The target is a BON domain-containing protein from Flavihumibacter solisilvae.

Target sequence: MGLIVALSACKPKDADIEKSIAGAISAYPGVSVTVNDGTATLTGEVADESTRSAVETAAKSVKGVKSVNNQLTVPPPPPPPVTINPDATLQQSVSTIITDMKLSKVNAAVSDGVITLTGEIKKAELPGLIQKLNEIKPKKIENKLVIK

Starting antibody Fv, with heavy (HC) and light (LC) chains each numbered sequentially: VH: EVQLQESGPSLVKPSQTLSLTCSVTGDSITSGGWSWIRKFPGNKLEYMGYIDSDGKTYYHPSLKSRISITRDTSKNQYYLQLNSVTTEDTATYYCASDVDGVWGAGTTVTVSS VL: DIVLTQSPATLSVTPGDSVSLSCRASQSIIMLLHWYQQKSHESPRLLIKYEDKRESGIPSRFSGSGSGTDFTLSINSVETEDFGMYFCQQEFSSLETFGGGTKLEIK

Computed backbone of the complex, before any changes:
């Protein structure tokens, strides 16, 4: 009993399916397709996951397609833009001043250009702190410190 | 509630030392800072000096050679000494809490021969 | 030294009047400017600290304003209990100083 497996009658169907998919996905540049035994393999790079899914759906809708092997890649999203938060910059400057003056019991919060001071401070240290904080041009200083 | 009371002589002779006591109730004198202020005839106020919670002292420069502020934490009292007084030192003397902004009733001291 | 000049020295008013007491500093002050009231035979009473922060228990007719070198204590509708001396104080410099006072008296 000889092997007759090499006489597949479906080879023209794969080529016809490829042509039909190529037409269906012609709106998507950079995408390639090959069909083998009714399985469409998609390769290339597309802009986003929505496009990747749309190409797969278009290929699946073609008559004769048994399955789709989606090997399309999506480039990683660009890094988010760097934003400068004015309150974060002011907070860092305030924290540096407090650390440099060794005021371990002073806390500072910054919101909308306003520095709010809480905690404890010695009377002799308060004028110097206020002077240095004013030099970094806050909108306002709210003093809620307890004098110790 | 913090309360302060001054005590000491009402009359001191020129060249002598003025010694005043401030008795504090309602808080420990180690919890904050404590001041001496005086009011001259004619209503002029002068900040004389201060002792902080650690016992460190700060004095008005014009008084620095004559003034001493000390404390006794066991009695919850702090003290003013003003050496070599003259008639210009005649005033009402107040002790005050820097934390609470509370003043004693004041004690009038006259420097006169 | 930061010199505090209060004006007027005496202010004669009728109860119900609204008044403003001036405190002018010889140098700019940031935040550390306070107002005291002293009635006859009483100790000074803190009214306003940090330029405009009314102390607990102080009536709302008292308010502080100003910045830099020019500060104002306002009394809206003076009451008979308000007559007495008013002082400004600064603790911005290492040498704390008081103003010369304004006497608020009945006309």
């Amino acid at each position: 009993m000889g092997l007759i497996v090499a006489l597949s009658a479906c080879k023209p169907k794969d080529a016809d399916i490829e042509k039909s998919i190529a037409g269906a996905i012609s709106a998507y540049p950079g995408v390639s397709v090959t069909v083998n035994d009714g399985t469409a393999t998609l390769t290339g790079e597309v802009a986003d996951e929505s496009t990747r899914s749309a190409v797969e759906t278009a290929a699946k809708s073609v008559k004769g397609v048994k399955s789709v092997n989606n090997q399309l890649t999506v480039p990683p999203p660009p890094p988010p833009p760097v934003t400068i938060n004015p309150d974060a910059t002011l907070q860092q400057s305030v924290s540096t001043i407090i650390t440099d003056m060794k005021l371990s019991k002073v806390n500072a919060a910054v919101s909308d250009g306003v520095i709010t001071l809480t905690g404890e401070i010695k009377k002799a240290e308060l004028p110097g702190l206020i002077q240095k904080l004013n030099e970094i041009k806050p909108k306002k200083i709210e003093n809620k410190l307890v004098i110790k | 509630e913090v309360q302060l009371q001054e005590s000491g002589p009402s009359l001191v002779k020129p060249s002598q030392t003025l010694s005043l006591t401030c008795s504090v109730t309602g808080d420990s004198i180690t919890s904050g800072g404590w001041s001496w202020i005086r009011k001259f005839p004619g209503n002029k106020l002068e900040y004389m000096g201060y002792i902080d919670s650690d016992g460190k002292t700060y004095y008005h420069p014009s008084l620095k050679s004559r003034i001493s502020i000390t404390r006794d934490t066991s009695k919850n009292q702090y003290y003013l000494q003003l050496n070599s007084v003259t008639t210009e030192d005649t005033a009402t003397y107040y002790c005050a809490s820097d934390v609470d902004g509370v003043w004693g009733a004041g004690t009038t001291v006259t420097v006169s021969s | 030294d930061i010199v505090l000049t209060q004006s007027p020295a005496t202010l004669s008013v009728t109860p119900g009047d609204s008044v403003s007491l001036s405190c002018r500093a010889s140098q700019s002050i940031i935040m550390l400017l306070h107002w005291y009231q002293q009635k006859s035979h009483e100790s000074p009473r803190l009214l306003i600290k940090y330029e405009d922060k009314r102390e607990s228990g102080i009536p709302s007719r008292f308010s502080g304003s100003g910045s830099g070198t020019d500060f104002t204590l306002s009394i809206n509708s003076v009451e008979t209990e308000d007559f007495g001396m008013y002082f400004c104080q600064q603790e911005f410099s290492s040498l704390e100083t008081f103003g010369g006072g304004t006497k608020l008296e009945i006309k």

Every structure and outcome here comes from computation, and no affinity was measured.

The first design made one swap, LC M31→G, and scored far below the starting antibody. The methionine had rested against target I130, I141 and N143, and without it no reliable complex could be modelled. Glycine has no side chain, so it probably left this largely hydrophobic patch uncovered.

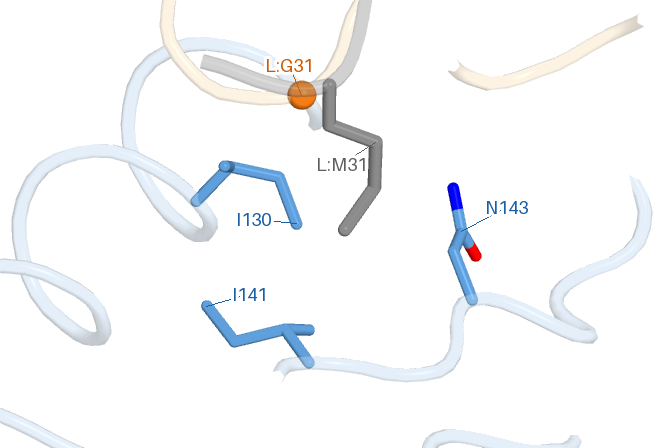
LC M31→G beside target I130, I141 and N143, with the old side chain gray, the new one orange and target residues blue. The close-ups each come from a single predicted structure, whose polar contacts are dashed; a bond that most other predictions lack is treated as absent in the text.

With HC D52→Y / LC I30→L / LC Y50→R, predicted affinity fell sharply. Originally, HC D52 formed a salt bridge with target K122, LC I30 touched target I130 and N134, and LC Y50 hydrogen-bonded to target N143. The variant had no convincing placement, and any of the three swaps could have been responsible.

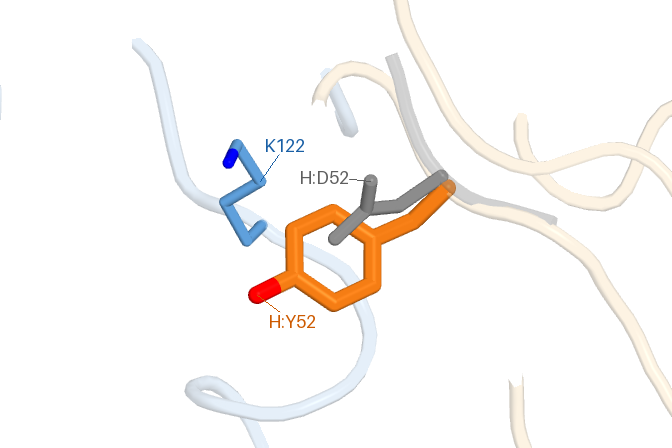
HC D52→Y near target K122, overlaid on the earlier design's pose.

HC G33→T scored above the start and became the current lead. Glycine had only grazed target K148, whereas threonine packed against target K123. That lysine also gained a salt bridge to LC E91, though it lost its hydrogen bond to HC Y47 and its packing with HC D98. A backbone hydrogen bond from HC S31 to target K148 disappeared too. In this setting, the new arrangement around the lysine apparently outweighed the losses.

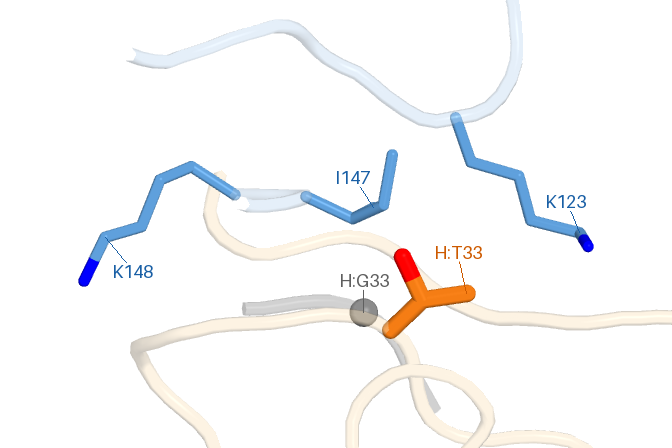
HC G33→T with target K123, I147 and K148.

Next came HC Y50→Q / HC S53→G / LC F92→W, which scored far below the current lead. HC Y50 had leaned on target K123 and LC F92 on target Q131, while HC S53 hardly reached target K148. Removing one ring and enlarging another may have spoiled the fit, but there was no dependable structure to check.

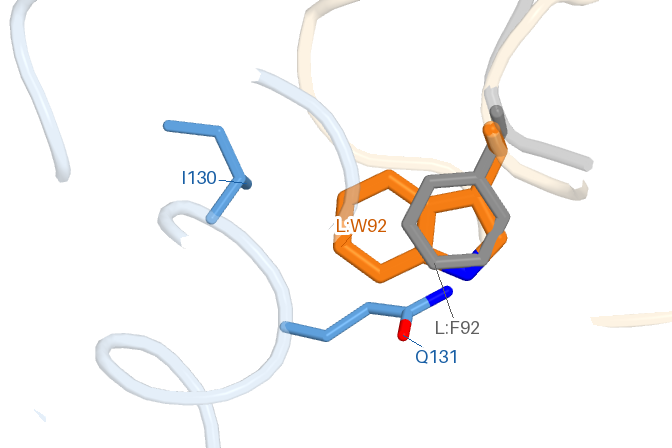
LC F92→W with target I130 and Q131.

Predicted affinity rose sharply with HC G32→H / HC V99→N / LC I29→V, and all three swaps were kept. HC V99 had packed against target I147. Asparagine instead hydrogen-bonded to that residue's backbone and packed against target V146. HC S31 and HC T33 also gained hydrogen bonds to the end of the target chain, while HC Y58 lost contact with target A124.

Exposed backbone offers polar partners that an amide can use and a valine side chain cannot, which may explain the gain. HC H32 only brushed the target and LC position 29 had no steady contact before or after, but neither swap can be ruled out.

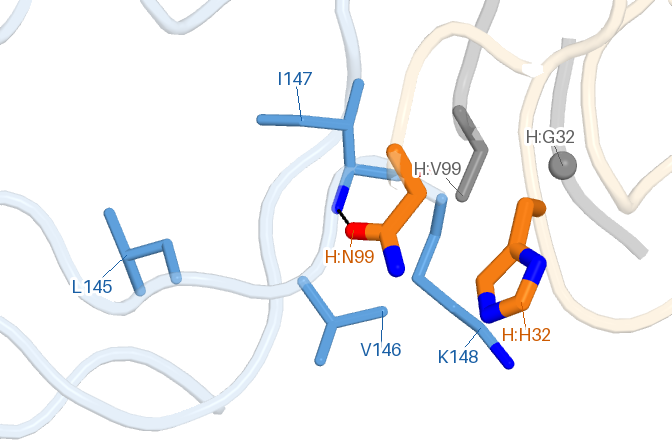
HC V99→N / HC G32→H along target L145, V146, I147 and K148.

LC I30→N / LC M31→F lowered predicted affinity. LC position 30 still touched target I130 and N134 but lost Q131, while the phenylalanine kept methionine's contacts with target I130 and I141 and added N143. A polar amide may suit this helix face less than isoleucine, or the rigid ring may fit less comfortably than methionine.

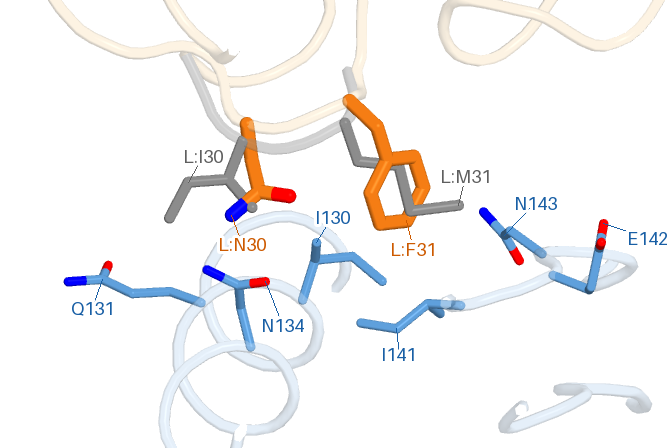
LC I30→N / LC M31→F with target I130, Q131, N134, I141 and N143.

The design carrying HC Y50→D / HC D52→G / LC L32→V scored far below the current lead and yielded no trustworthy complex. It removed the ring against target K123 and an acid paired with target K122. It also shortened the leucine that had covered target L126, P127 and I130, so both packing and charge pairing may have suffered.

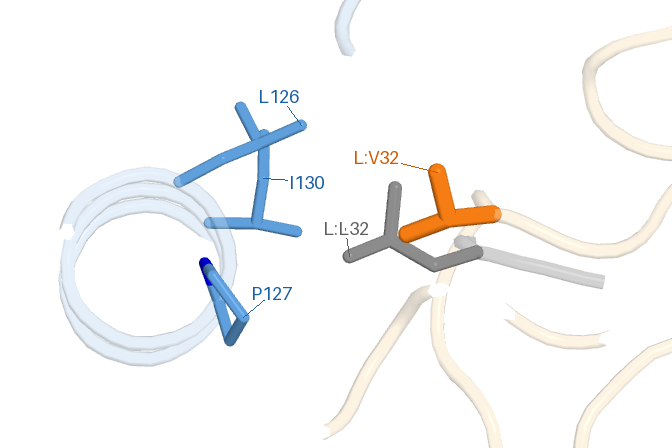
LC L32→V with target L126, P127 and I130.

After HC S53→N / LC E96→D, predicted affinity rose, and the pair was carried forward. Like serine, HC N53 hydrogen-bonded to target K122 and paired backbone to backbone with target K148, although a further bond to that backbone was lost. The shorter acid at LC 96 kept its salt bridge to target K123. Elsewhere, HC T33 and LC M31 lost some packing, so the contacts do not explain the improvement.

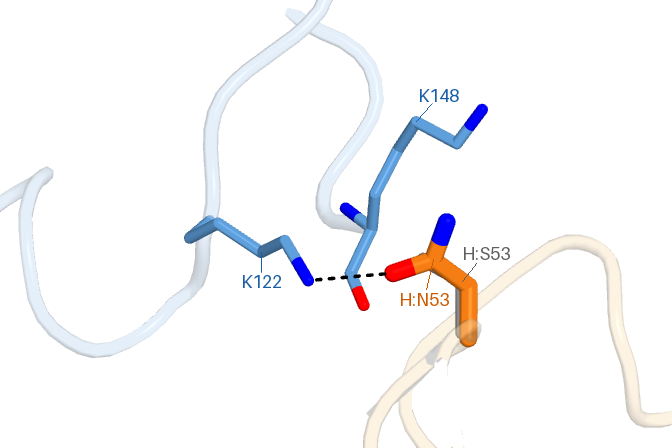
HC S53→N with target K122 and K148.

HC T33→A / LC Y50→T / LC F92→Y brought a steep fall in predicted affinity. Alanine gave up threonine's hydrogen bond to target K148 but contacted target K123 and I147, and LC Y92 hydrogen-bonded to target Q131 where phenylalanine had packed. The clearest loss was at LC 50, where threonine scarcely reached target N143. Tyrosine had both packed against it and hydrogen-bonded to it, making this swap a plausible but unproven cause.

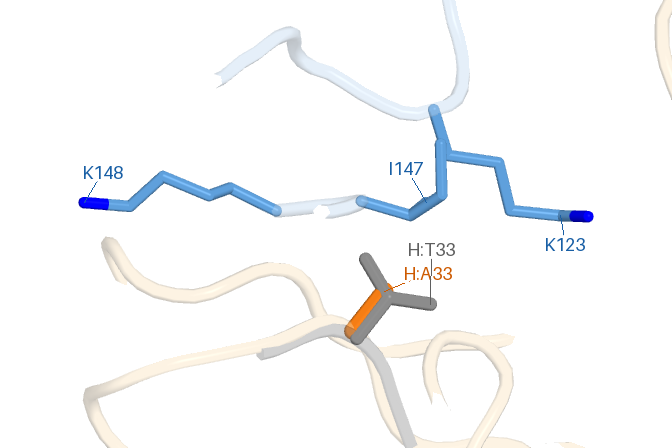
HC T33→A with target K123, I147 and K148.

Combining HC S31→Y / HC Y50→P / LC Y50→I gave a design that scored far below the current lead. HC position 31 remained marginal to target K148, proline lost the contact with target K123, and isoleucine only skimmed target N143. LC M31 regained target I141, but that seemingly could not make up for the reach of the two lost tyrosines.

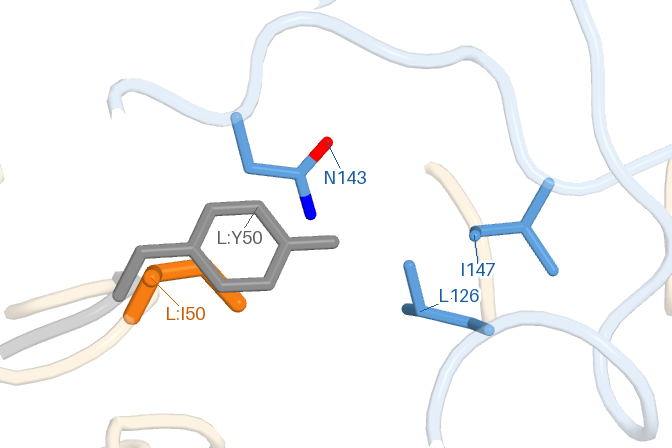
LC Y50→I with target L126, N143 and I147.

Predicted affinity fell heavily with HC D52→T / LC L32→F / LC D52→V, and no clear binding mode emerged. The HC and LC aspartates had formed salt bridges with target K122 and K140 respectively, which neutral replacements cannot do. Phenylalanine may also have crowded the leucine's spot against target L126 and I130.

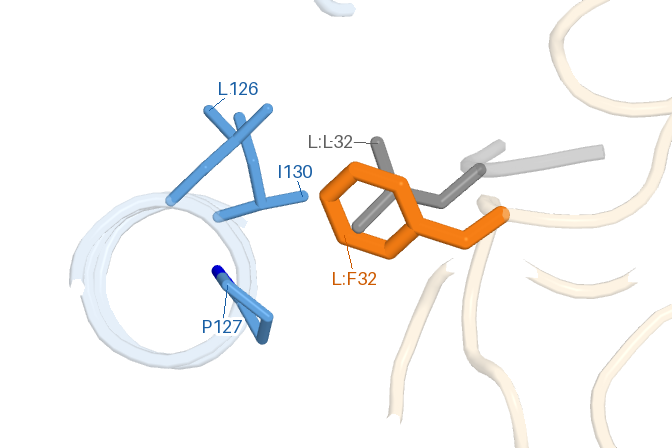
LC L32→F with target L126, P127 and I130.

HC S31→E / LC K53→Q / LC E91→T scored above the current lead and replaced it. Where serine had made only glancing contact, HC E31 formed a salt bridge and a backbone hydrogen bond with target K148. LC Q53 traded a salt bridge with target E142 for a hydrogen bond to the backbone of target N143. LC T91 surrendered a salt bridge to target K123, while HC T33, LC M31 and LC L32 recovered packing.

The charges may simply have been better distributed. Target K123 still had other acidic partners, and glutamine removed a positive charge that had sat near target K140 in the starting complex.

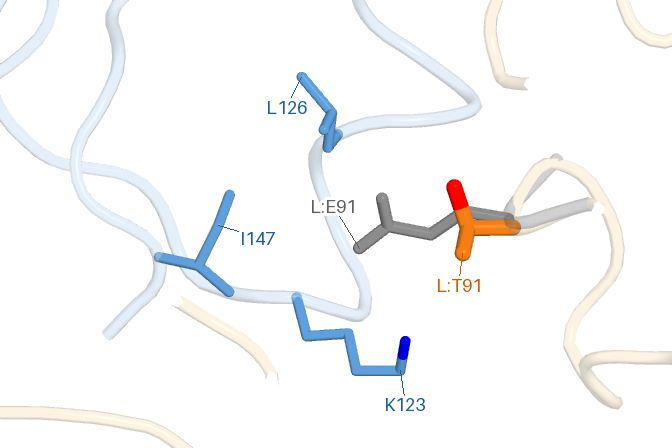
LC E91→T with target K123, L126 and I147.

With HC E31→S / LC M31→E, predicted affinity held about level, and the current lead stayed. Serine lost the bonds to target K148. The new LC glutamate left target I141, but still packed against target I130 and added a hydrogen bond to target N134. Either the swaps offset each other or neither mattered much. Compared with the earlier glycine, this suggests that LC 31 needs enough length to reach the helix, though not necessarily a methionine.

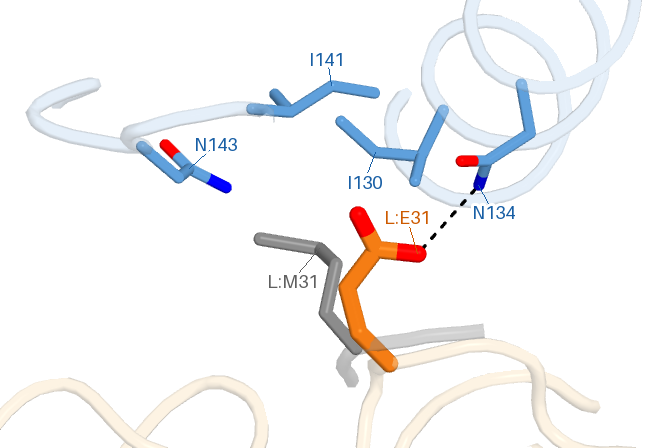
LC M31→E with target I130, N134, I141 and N143.

The reversion HC T33→G scored about the same as the current lead and was not adopted. Threonine's packing against target K123 and its hydrogen bond to the backbone of target K148 vanished, but HC Y58 settled against target A124 and HC N99 against target I147. Threonine had helped earlier, yet its changed surroundings now seemed able to compensate for its absence.

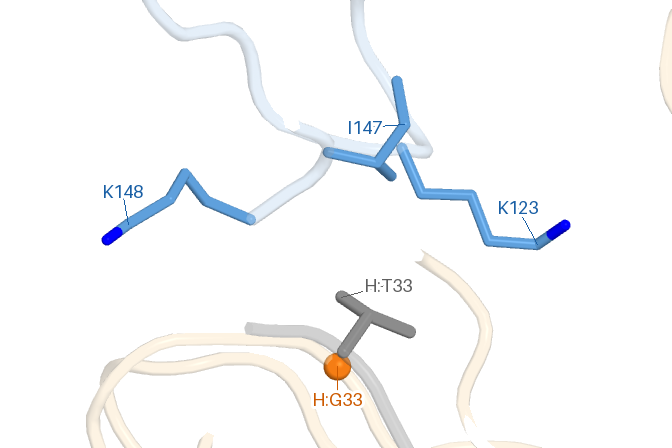
HC T33→G with target K123, I147 and K148.

For HC H32→D / HC D52→S / LC D96→Y, predicted affinity fell a long way. The histidine had been peripheral, but HC D52 and LC D96 had paired with target K122 and K123. Taking an acid from each lysine may be why the antibody could not be placed with any certainty.

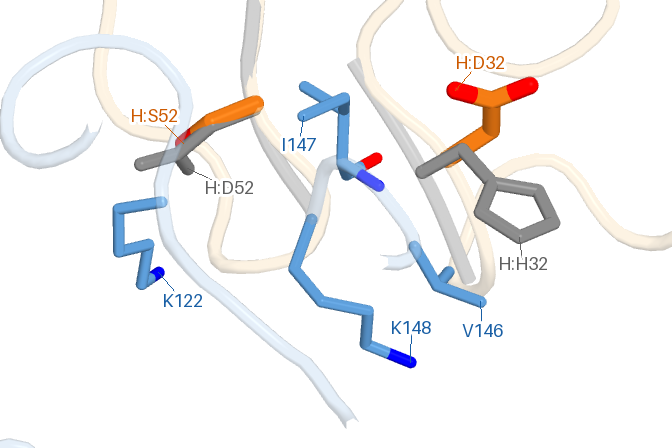
HC D52→S / HC H32→D near target K122, V146, I147 and K148, overlaid on the earlier design's pose.

HC T33→K / HC D54→Y / HC D98→L scored far below the current lead, with no reliable bound structure. HC D54 had formed a salt bridge with target K122, and HC D98 with target K123. Besides removing both acids, the design put a lysine where threonine had touched target K123, probably adding repulsion.

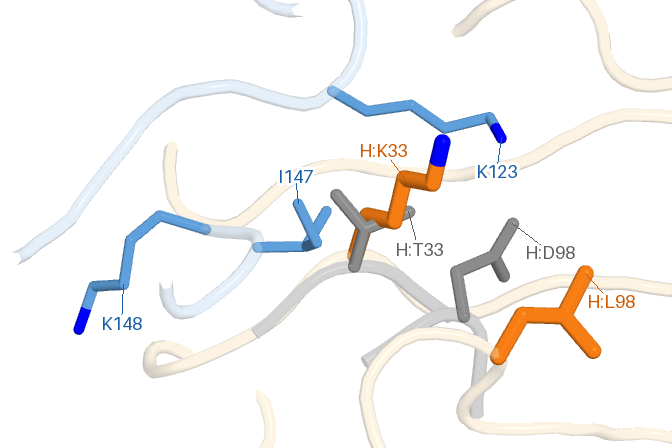
HC T33→K / HC D98→L near target K123, I147 and K148, overlaid on the earlier design's pose.

Under HC T33→S / HC D52→R / LC D96→N, predicted affinity fell steeply and the binding geometry was left unresolved. Serine trimmed the threonine that had touched target K123, and asparagine neutralized one of that lysine's partners. Arginine reversed the charge facing target K122, likely turning attraction into repulsion.

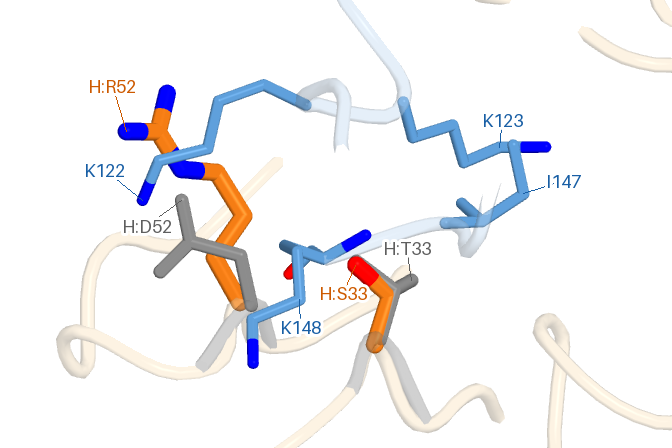
HC T33→S / HC D52→R near target K122, K123, I147 and K148, overlaid on the earlier design's pose.

The best design overall carried HC S31→E / G32→H / G33→T / S53→N / V99→N and LC I29→V / K53→Q / E91→T / E96→D. It scored far above the start, and its interface was predicted with confidence.

Final sequence: VH: EVQLQESGPSLVKPSQTLSLTCSVTGDSITEHTWSWIRKFPGNKLEYMGYIDNDGKTYYHPSLKSRISITRDTSKNQYYLQLNSVTTEDTATYYCASDNDGVWGAGTTVTVSS VL: DIVLTQSPATLSVTPGDSVSLSCRASQSVIMLLHWYQQKSHESPRLLIKYEDQRESGIPSRFSGSGSGTDFTLSINSVETEDFGMYFCQQTFSSLDTFGGGTKLEIK

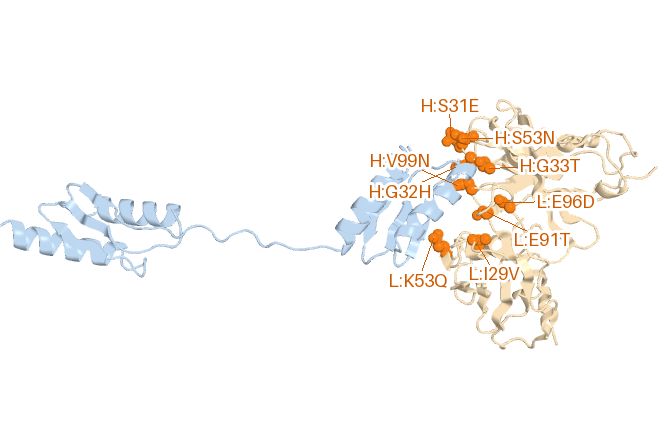
The whole final complex, with the target pale blue, the binder pale orange and side chains that differ from the start as orange spheres.

The predictions favor a binder that meets this target's lysines with acids: HC D52 and D54 for target K122, HC D98 and LC D96 for target K123, and LC D52 for target K140. Every design that removed one of these charges scored far lower, although always alongside other swaps. The acids at HC 31 and LC 91 appeared more negotiable. Along target I147 and K148, the models favor polar residues that hydrogen-bond to the backbone, such as HC N53 and N99, with HC T33 optional in the final setting.

Around target P127, I130 and Q131, they favor hydrophobic packing from LC I30, L32 and F92, plus a long, flexible side chain at LC 31. They also favor tyrosine at HC 50 against target K123 and at LC 50 against target N143, again on the evidence of combined swaps. The changes they discourage are glycine at LC 31, loss of either tyrosine, and neutral or positive replacements for the core acids facing target K122 and K123.